# A nanobody against an NfeD-like domain

The surface covered by this nanobody was a patchwork of loops and short stretches of strand, with hydrophobic side chains lying among polar and charged ones. It belonged to an NfeD-like C-terminal domain-containing protein from Oscillatoriales. Nothing was tested in the laboratory, and every structure and outcome came from computer prediction.

Target sequence: MPQAIEFLGESGMFFSNDKPELFSEAIEGVVEETISSLQPGRVRCFGSYWPAQLYKVECQVTLIPEQTVCIVGRVGITLLVMPR

Starting nanobody: QVQLQESGGGLVQAGGSLRLSCAASGTISSNDSMGWYRQAPGKERELVASILIYDITNYADSVKGRFTISRDNAKNTVYLQMNSLKPEDTAVYYCAVSVQHGGSPSDYTLYWGQGTQVTVSS

Structure prediction before any mutation:
């Protein structure tokens, strides 16, 4: 049964994949553009560049270009990363 | 240009609650990240909570389970619900917004509010 809030017109809005999907195993990536507390960045993984942002990081963290990071999941096309 | 206006600070007894608000004016989108920082006297400013793209949230260990960050994109407002307050939460709390300017994440401007005092008495 479609929910009313999902209706675009009749059956509600179609929601994009806004829910985080965590990977069963972390994937290694390399920082392409700096990632910090309020600044999404970019990582390179499998020969492609992806937007990336911090996930469940306790302290102020800055991940700088060429640094290796753990890719632990995604939301939409944005990768969720943690320090190694 | 973005202007940030914080409200909701004040004096509260330990164990109490406060809700901070930060209303942003100017050009802001749902793709902008927002956060709360705090600075106690004689200490460095520290991140308290952030809300990133797709409402992914991050918290300092010292506030996890007690504080909740949220935002209302229709009002360009970010909130910090602070529960179970402790004297060590006493600080000036600052709202911050990172506004992206183009197709590159490194092309951003960071805006700061003026701060709102939170004082937690024992």
């Amino acid at each position: 049964m479609p929910q009313a809030i999902e209706f675009l017109g009749e059956s509600g809005m179609f929601f994009s994949n806004d829910k985080p999907e965590l990977f069963s195993e972390a994937i290694e990536g390399v920082v392409e553009e700096t990632i910090s507390s309020l600044q999404p960045g970019r990582v390179r993984c499998f020969g492609s560049y992806w937007p990336a942002q911090l996930y469940k990081v306790e302290c102020q963290v800055t991940l700088i270009p060429e640094q290796t990071v753990c890719i632990v999941g995604r939301v939409g096309i944005t990768l969720l990363v943690m320090p190694r | 240009q973005v202007q940030l206006q914080e409200s909701g600070g004040g004096l509260v007894q330990a164990g109490g609650s406060l809700r901070l608000s930060c209303a942003a004016s100017g050009t802001i989108s749902s793709n902008d990240s927002m956060g709360w920082y705090r600075q106690a006297p004689g200490k460095e400013r520290e991140l308290v909570a952030s809300i990133l793209i797709y409402d992914i949230t991050n918290y300092a260990d010292s506030v996890k389970g007690r504080f909740t960050i949220s935002r209302d994109n229709a009002k360009n407002t970010v909130y910090l619900q602070m529960n179970s307050l402790k004297p060590e939460d006493t600080a000036v709390y600052y709202c911050a917004v990172s506004v992206q300017h183009g197709g590159s994440p490194s092309d951003y401007t960071l805006y700061w509010g003026q701060g709102t005092q939170v004082t937690v008495s024992s």

Residues are numbered sequentially along each chain, without an antibody numbering scheme. At the start, binder residues from all three CDRs and the framework gathered around target L38. CDR2 also reached target D18, V75 and the stretch from Q53 to V57, while CDR3 lay against target E33, Q39, G41 and R42. Each variant was made from the baseline, the best design so far, and compared with it.

## Around target L38

The first variant, S33Y+N58Y+P105K, was predicted to bind far more weakly. Binder S33 in CDR1 had rested on target L38, N58 in CDR2 had hydrogen-bonded to the backbone of target K56 and V57, and P105 in CDR3 had lain against target G41. All three replacements were larger and may have crowded the interface, but no reliable complex emerged to show how.

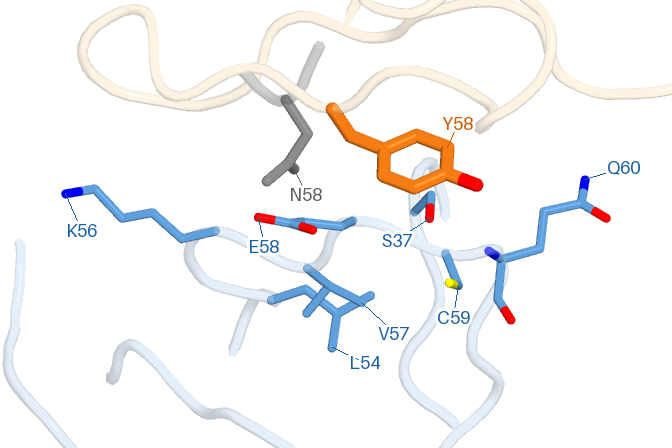
Binder N58Y near target K56 and V57, with the old side chain in gray, the new one in orange and target residues in blue. Only one of the repeated predictions is pictured each time, with dashes for its possible hydrogen bonds; the text goes by what most predictions agree on, which may be fewer bonds.

S50T+Q100R+L110I came out ahead in the prediction and became the baseline. In CDR2, serine 50 had only grazed target S37 and L38, whereas threonine packed against L38, plausibly through its extra methyl group. In CDR3, R100 and I110 touched the target only lightly, like their predecessors. Hydrogen bonds also rearranged, with binder N58 gaining one to the backbone of target L54, so no single change could take the credit.

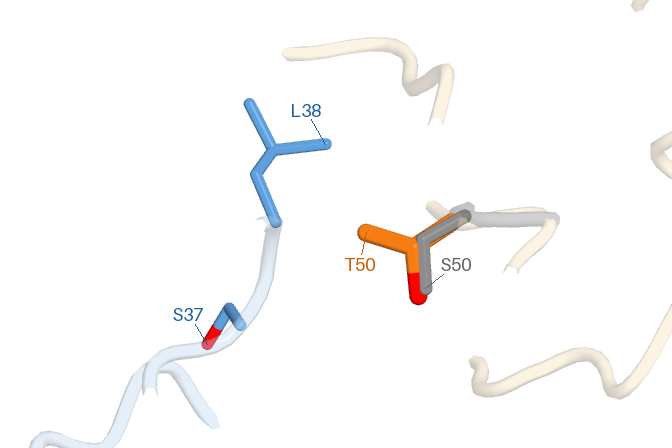
Binder S50T beside target S37 and L38.

A96V, at the base of CDR3, gave a poorer predicted binder. Valine pressed on target L38, which alanine had scarcely reached, but binder N58 lost its bond to target L54 and binder I53 shifted from target P40 toward Q53 and T78. The added bulk seems to have improved local packing at the cost of the fit in CDR2.

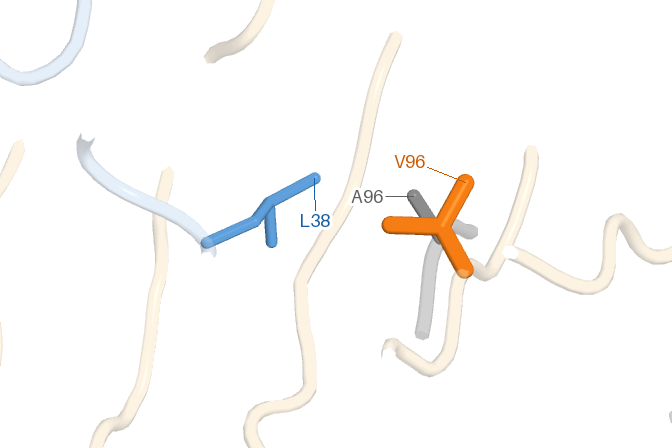
Binder A96V next to target L38.

## CDR2 and CDR3 along the target backbone

M34V+I53Y+N58L fell far behind in the prediction. Binder position 34 in CDR1 stayed marginal, and tyrosine 53 kept isoleucine's packing on target P40 and backbone bond to Q53. The clearest difference was at binder position 58, where leucine packed on target S37, L54 and V57 but could not make asparagine's hydrogen bonds. Leaving those backbone groups without a polar partner was a likely cost.

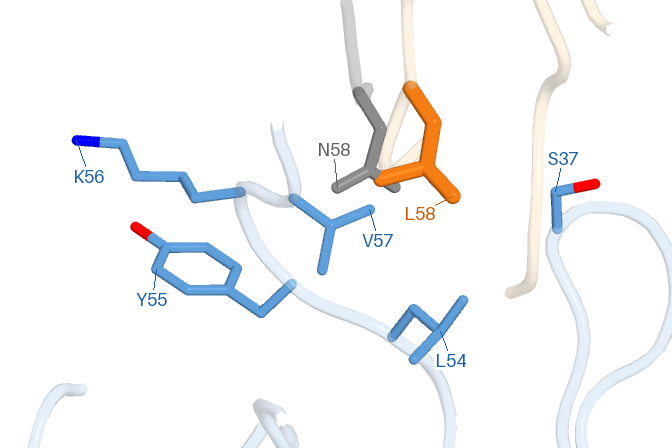
Binder N58L among target S37, L54, K56 and V57.

With Y108K in CDR3, the nanobody was predicted to bind more tightly, and this change was carried forward. Tyrosine had simply packed on target Q39. Lysine kept that contact, formed a salt bridge with target E33 and hydrogen-bonded to the backbone of T34 and P40. A flexible chain ending in a positive charge appeared well suited to this cluster of oxygen atoms. Binder S98 and I110 also settled against target Q39.

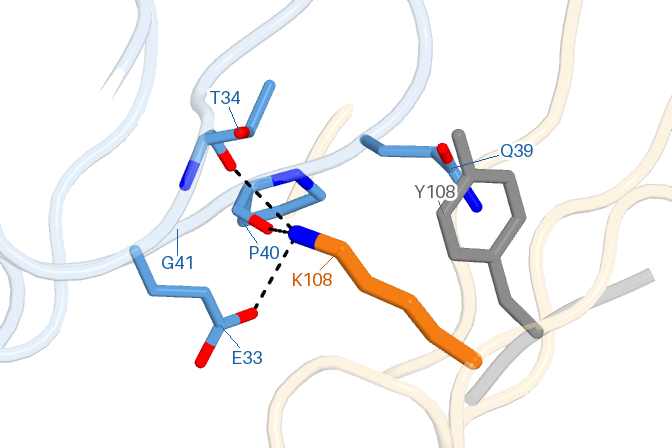
Binder Y108K with target E33, T34, Q39 and P40.

D32N+I53T+N58S was a much poorer predicted binder. Binder position 32 in CDR1 had no lasting target contact either way, and threonine 53 exchanged packing on target P40 for a side-chain bond to Q53. Serine 58 still bonded to the backbone of target K56 but no longer to L54 or V57. It was probably too short to span the site as asparagine had.

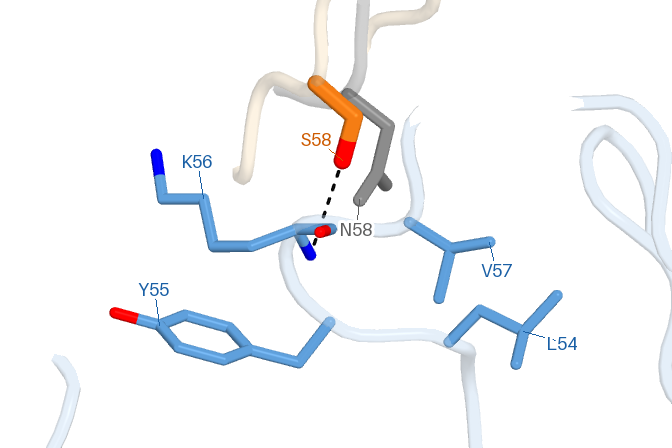
Binder N58S near target L54, K56 and V57.

For M34Y+L52F+Y54F, predicted binding was far weaker, and the nanobody could not be placed with confidence. In the baseline, binder M34 had brushed target L38, L52 had fitted against target L38 and Q53, and Y54 had covered target D18, V75 and G76. New rings at 34 and 52 may have been too bulky, although the hydroxyl lost at 54 could also have mattered.

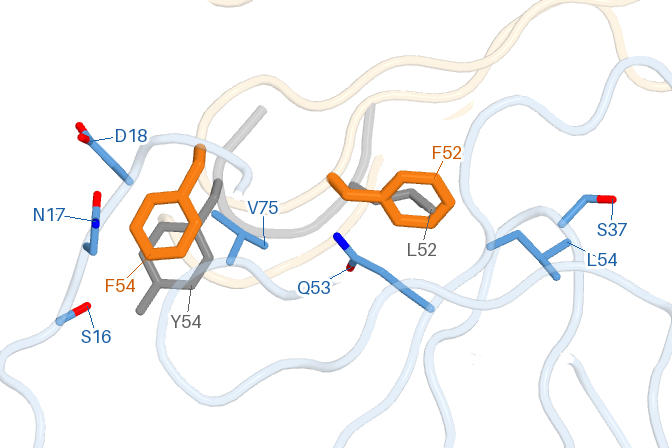
Binder Y54F and L52F laid onto the baseline pose, near target D18, Q53 and V75.

M34E+N58L+P105R also came out far behind, with no dependable predicted arrangement. It put a charge near hydrophobic target L38, removed the amide of binder N58 and replaced the rigid proline that now rested on target E33. Whatever attraction arginine offered that glutamate did not rescue the combination.

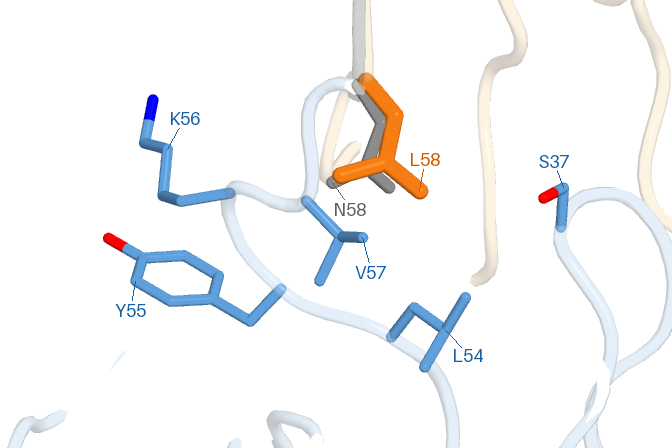
Binder N58L laid onto the baseline pose, near target L54, K56 and V57.

The prediction put L52V+I53D+K108S far below the baseline and left its docking uncertain. Valine shortened the binder side chain facing target L38 and Q53, and aspartate brought charge where isoleucine had met target P40. Serine lacked both the reach and the charge for lysine's salt bridge to target E33. Any of these could have contributed.

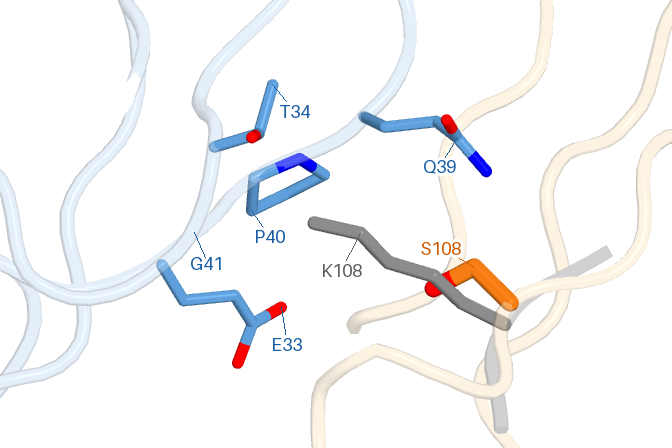
Binder K108S laid onto the baseline pose, near target E33, T34, Q39 and P40.

## CDR2 near target D18 and V75, and its neighbors

L52M+I53M+Y54F was predicted to bind much more weakly. No convincing complex formed, even though all three CDR2 replacements were chemically mild. Flexible methionines may have fitted target L38, P40 and Q53 less well than branched side chains, and phenylalanine removed a polar group near target D18. Hydrophobicity alone did not appear sufficient here.

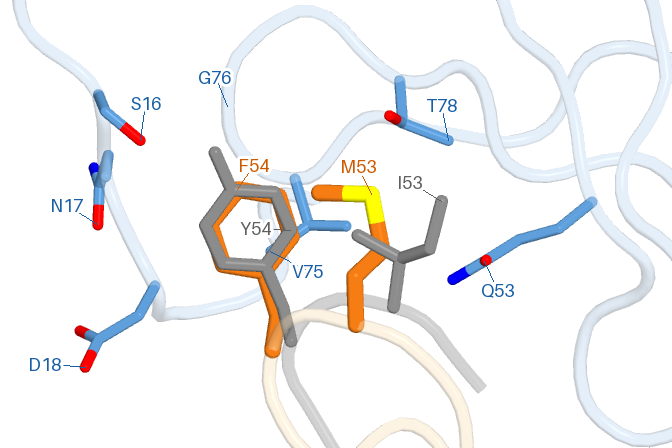
Binder Y54F and I53M laid onto the baseline pose, near target D18, Q53, V75 and G76.

Y54W+A96I+S98I finished far behind in the prediction. Tryptophan kept the contacts with target D18 and V75 but lost G76, and isoleucine 96 only skimmed target L38. Isoleucine 98 gave up serine's packing and hydrogen bond with target Q39. The whole nanobody shifted, taking binder S33 and T50 off target L38, which suggested that the larger side chains did not fit the original arrangement.

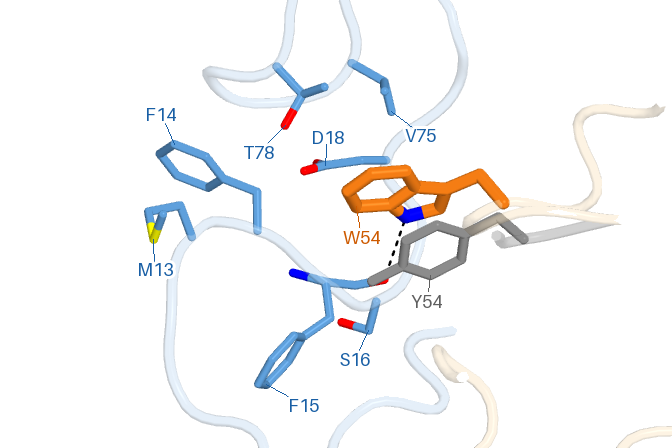
Binder Y54W beside target D18 and V75.

A far poorer predicted binder also resulted from Y54R+S98A+I110F, whose position on the target was unresolved. Arginine replaced the ring lying on target V75 and G76, alanine removed the hydroxyl available to target Q39, and phenylalanine enlarged a side chain already packed against target L38 and Q39. Their separate effects could not be told apart.

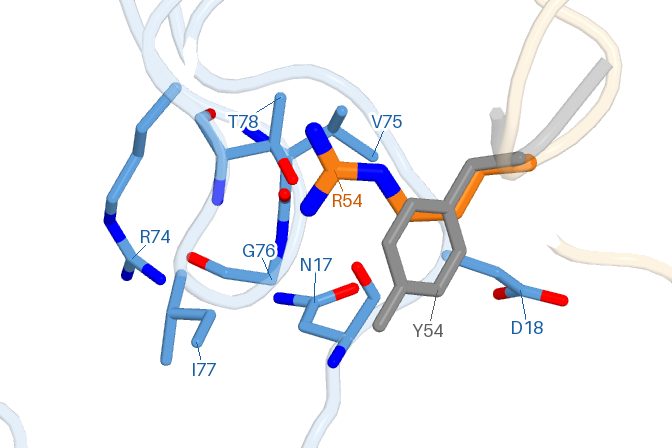
Binder Y54R laid onto the baseline pose, near target D18, V75 and G76.

Y59F left predicted binding essentially unchanged and was not kept. Either ring at this CDR2 position made only glancing contact with target V57 and E58, so the hydroxyl seemed to contribute little.

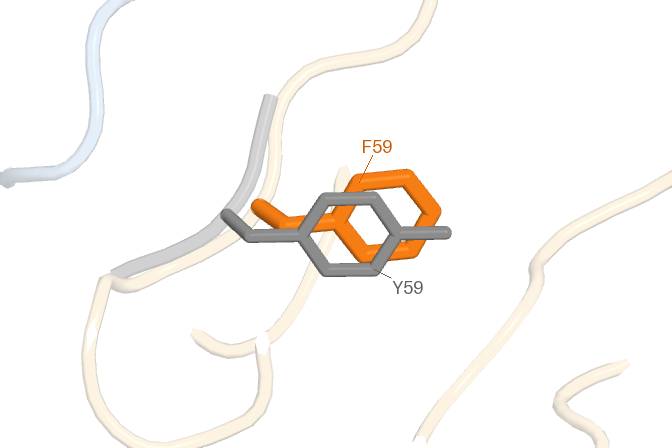
Binder Y59F, with no target residue close enough to be drawn.

N58V+A96N+P105S was expected to bind far more weakly and yielded no trustworthy complex. Valine could not reproduce the bonds from binder N58 to the target backbone. Asparagine 96 brought a larger, polar group toward target L38, and serine 105 may have loosened CDR3 beside target E33.

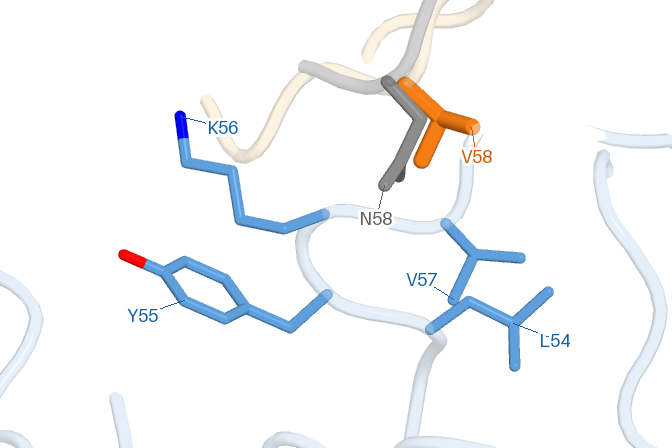
Binder N58V laid onto the baseline pose, near target L54, K56 and V57.

T50L alone dropped the design far behind in the prediction. Threonine had packed on target L38, but with leucine the nanobody had no well-defined placement. Together with the earlier serine, this suggested a space with room for an added methyl group but not for a longer hydrophobic side chain.

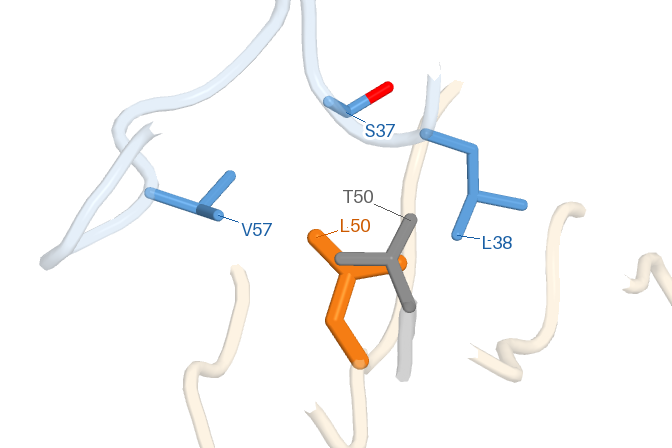
Binder T50L near target S37, L38 and V57.

## The contacts with target Q53, E33 and V75

I53T+Y59F+S106G was a better predicted binder and became the baseline. Threonine 53 lost the packing on target P40 but kept the backbone bond to target Q53 and added a side-chain bond to it. Binder position 59 remained peripheral, and position 106 in CDR3 had no steady contact before or after. The new bond was a plausible source of the gain, though glycine might have helped the loop adjust. Because I53T had made the same bonds in D32N+I53T+N58S, that earlier setback probably came from its companions.

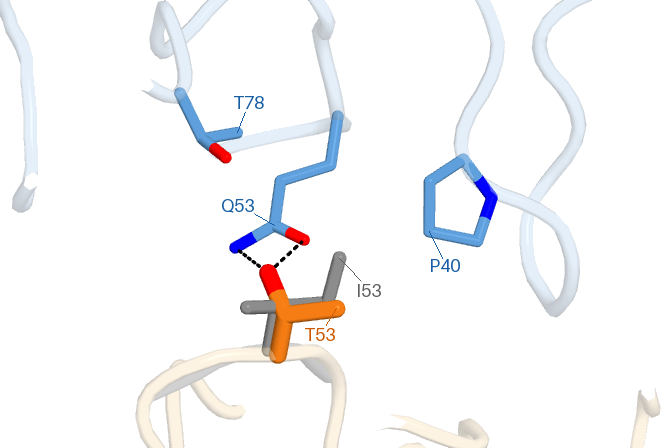
Binder I53T with target P40, Q53 and T78.

K108Y, which restored the original tyrosine, was predicted to bind far more weakly. Packing on target Q39 survived, but the salt bridge to E33 and the bonds to the T34 and P40 backbone disappeared. Binder S98 also lost its hold on target Q39. Both directions of this single exchange therefore favored lysine.

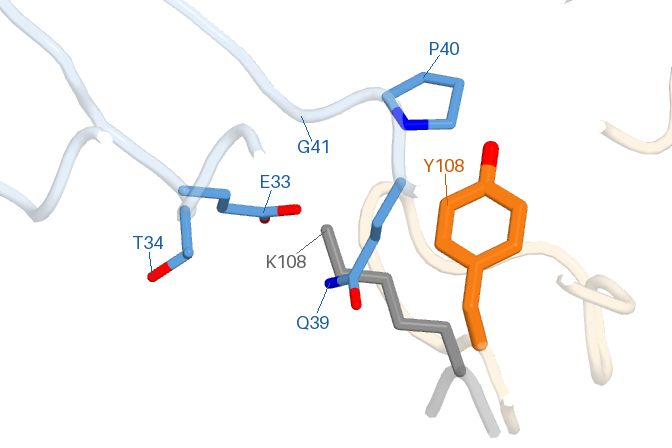
Binder K108Y with target E33, T34, Q39 and P40.

Y54A came out far behind as well, and the prediction could no longer seat the nanobody reliably. Alanine removed the ring that had covered target D18, V75 and G76. As a lone change, it gave direct evidence that this tyrosine mattered to the modelled interface, probably as a broad packing surface.

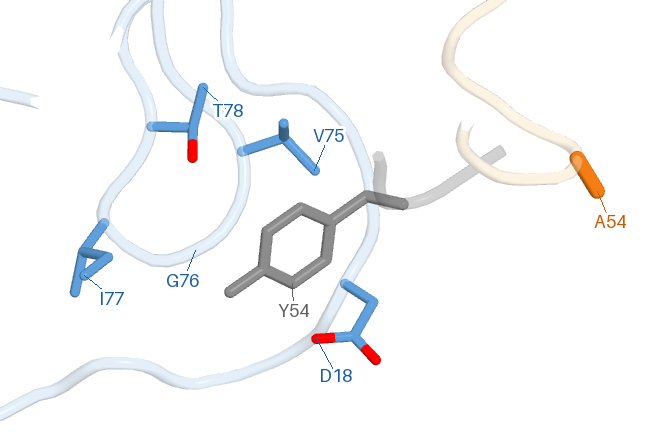
Binder Y54A laid onto the baseline pose, near target D18, V75 and G76.

S33L+I56S+P105Q made a much poorer predicted binder, again without a credible complex. Binder I56 in CDR2 had packed on target P20, Y55 and V75, a largely hydrophobic patch that serine would cover poorly. Leucine 33 may also have crowded target L38, while glutamine removed the proline ring resting on target E33.

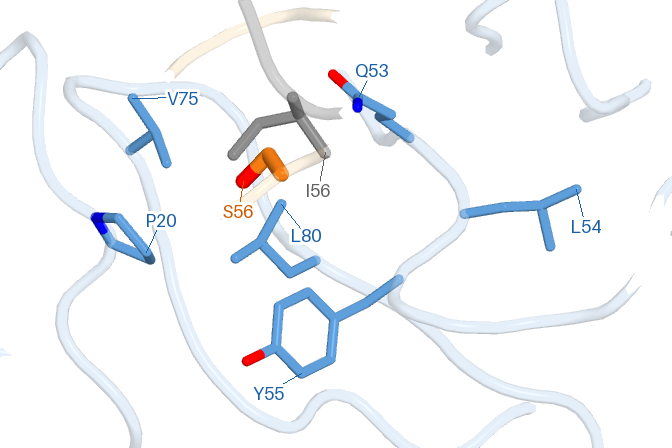
Binder I56S near target P20, Y55 and V75.

## The interface as a whole

The best design carried S50T+I53T+Y59F+Q100R+S106G+Y108K+L110I. It came out far ahead of the start in the prediction, with a confidently modelled interface. In this complex binder R100 joined K108 in pairing with target E33, although it also lay near the like-charged target R42.

Final nanobody: QVQLQESGGGLVQAGGSLRLSCAASGTISSNDSMGWYRQAPGKERELVATILTYDITNFADSVKGRFTISRDNAKNTVYLQMNSLKPEDTAVYYCAVSVRHGGSPGDKTIYWGQGTQVTVSS

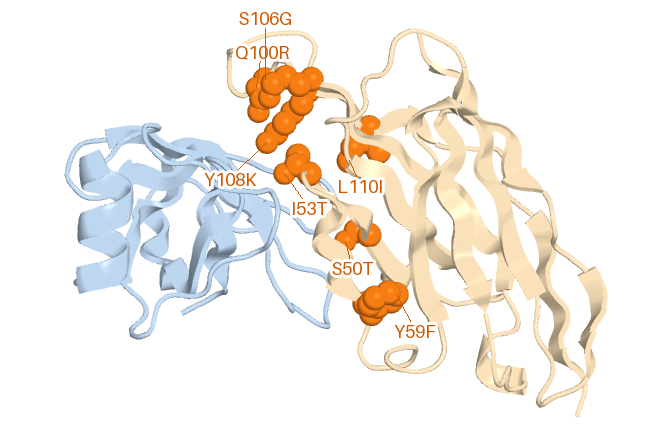
The final complex, with the target in pale blue, the binder in pale orange and side chains that differ from the start as orange spheres.

The predictions favored a close but uncrowded fit around target L38, supplied by binder S33, T50, L52, S98 and I110. They favored a lysine at binder position 108 to reach target E33 and the nearby backbone, and a tyrosine at 54 to cover target D18, V75 and G76. These two positions had the firmest support from single changes.

Combined changes pointed, less certainly, to asparagine at 58 for the backbone of target L54, K56 and V57, to small hydroxyl-bearing residues at 53 and 98 for target Q53 and Q39, and to a hydrophobic residue at 56 for target P20, Y55 and V75. The predictions argued against going larger than threonine at 50 or alanine at 96, removing the ring at 54, and trading well-placed polar groups for hydrophobic bulk.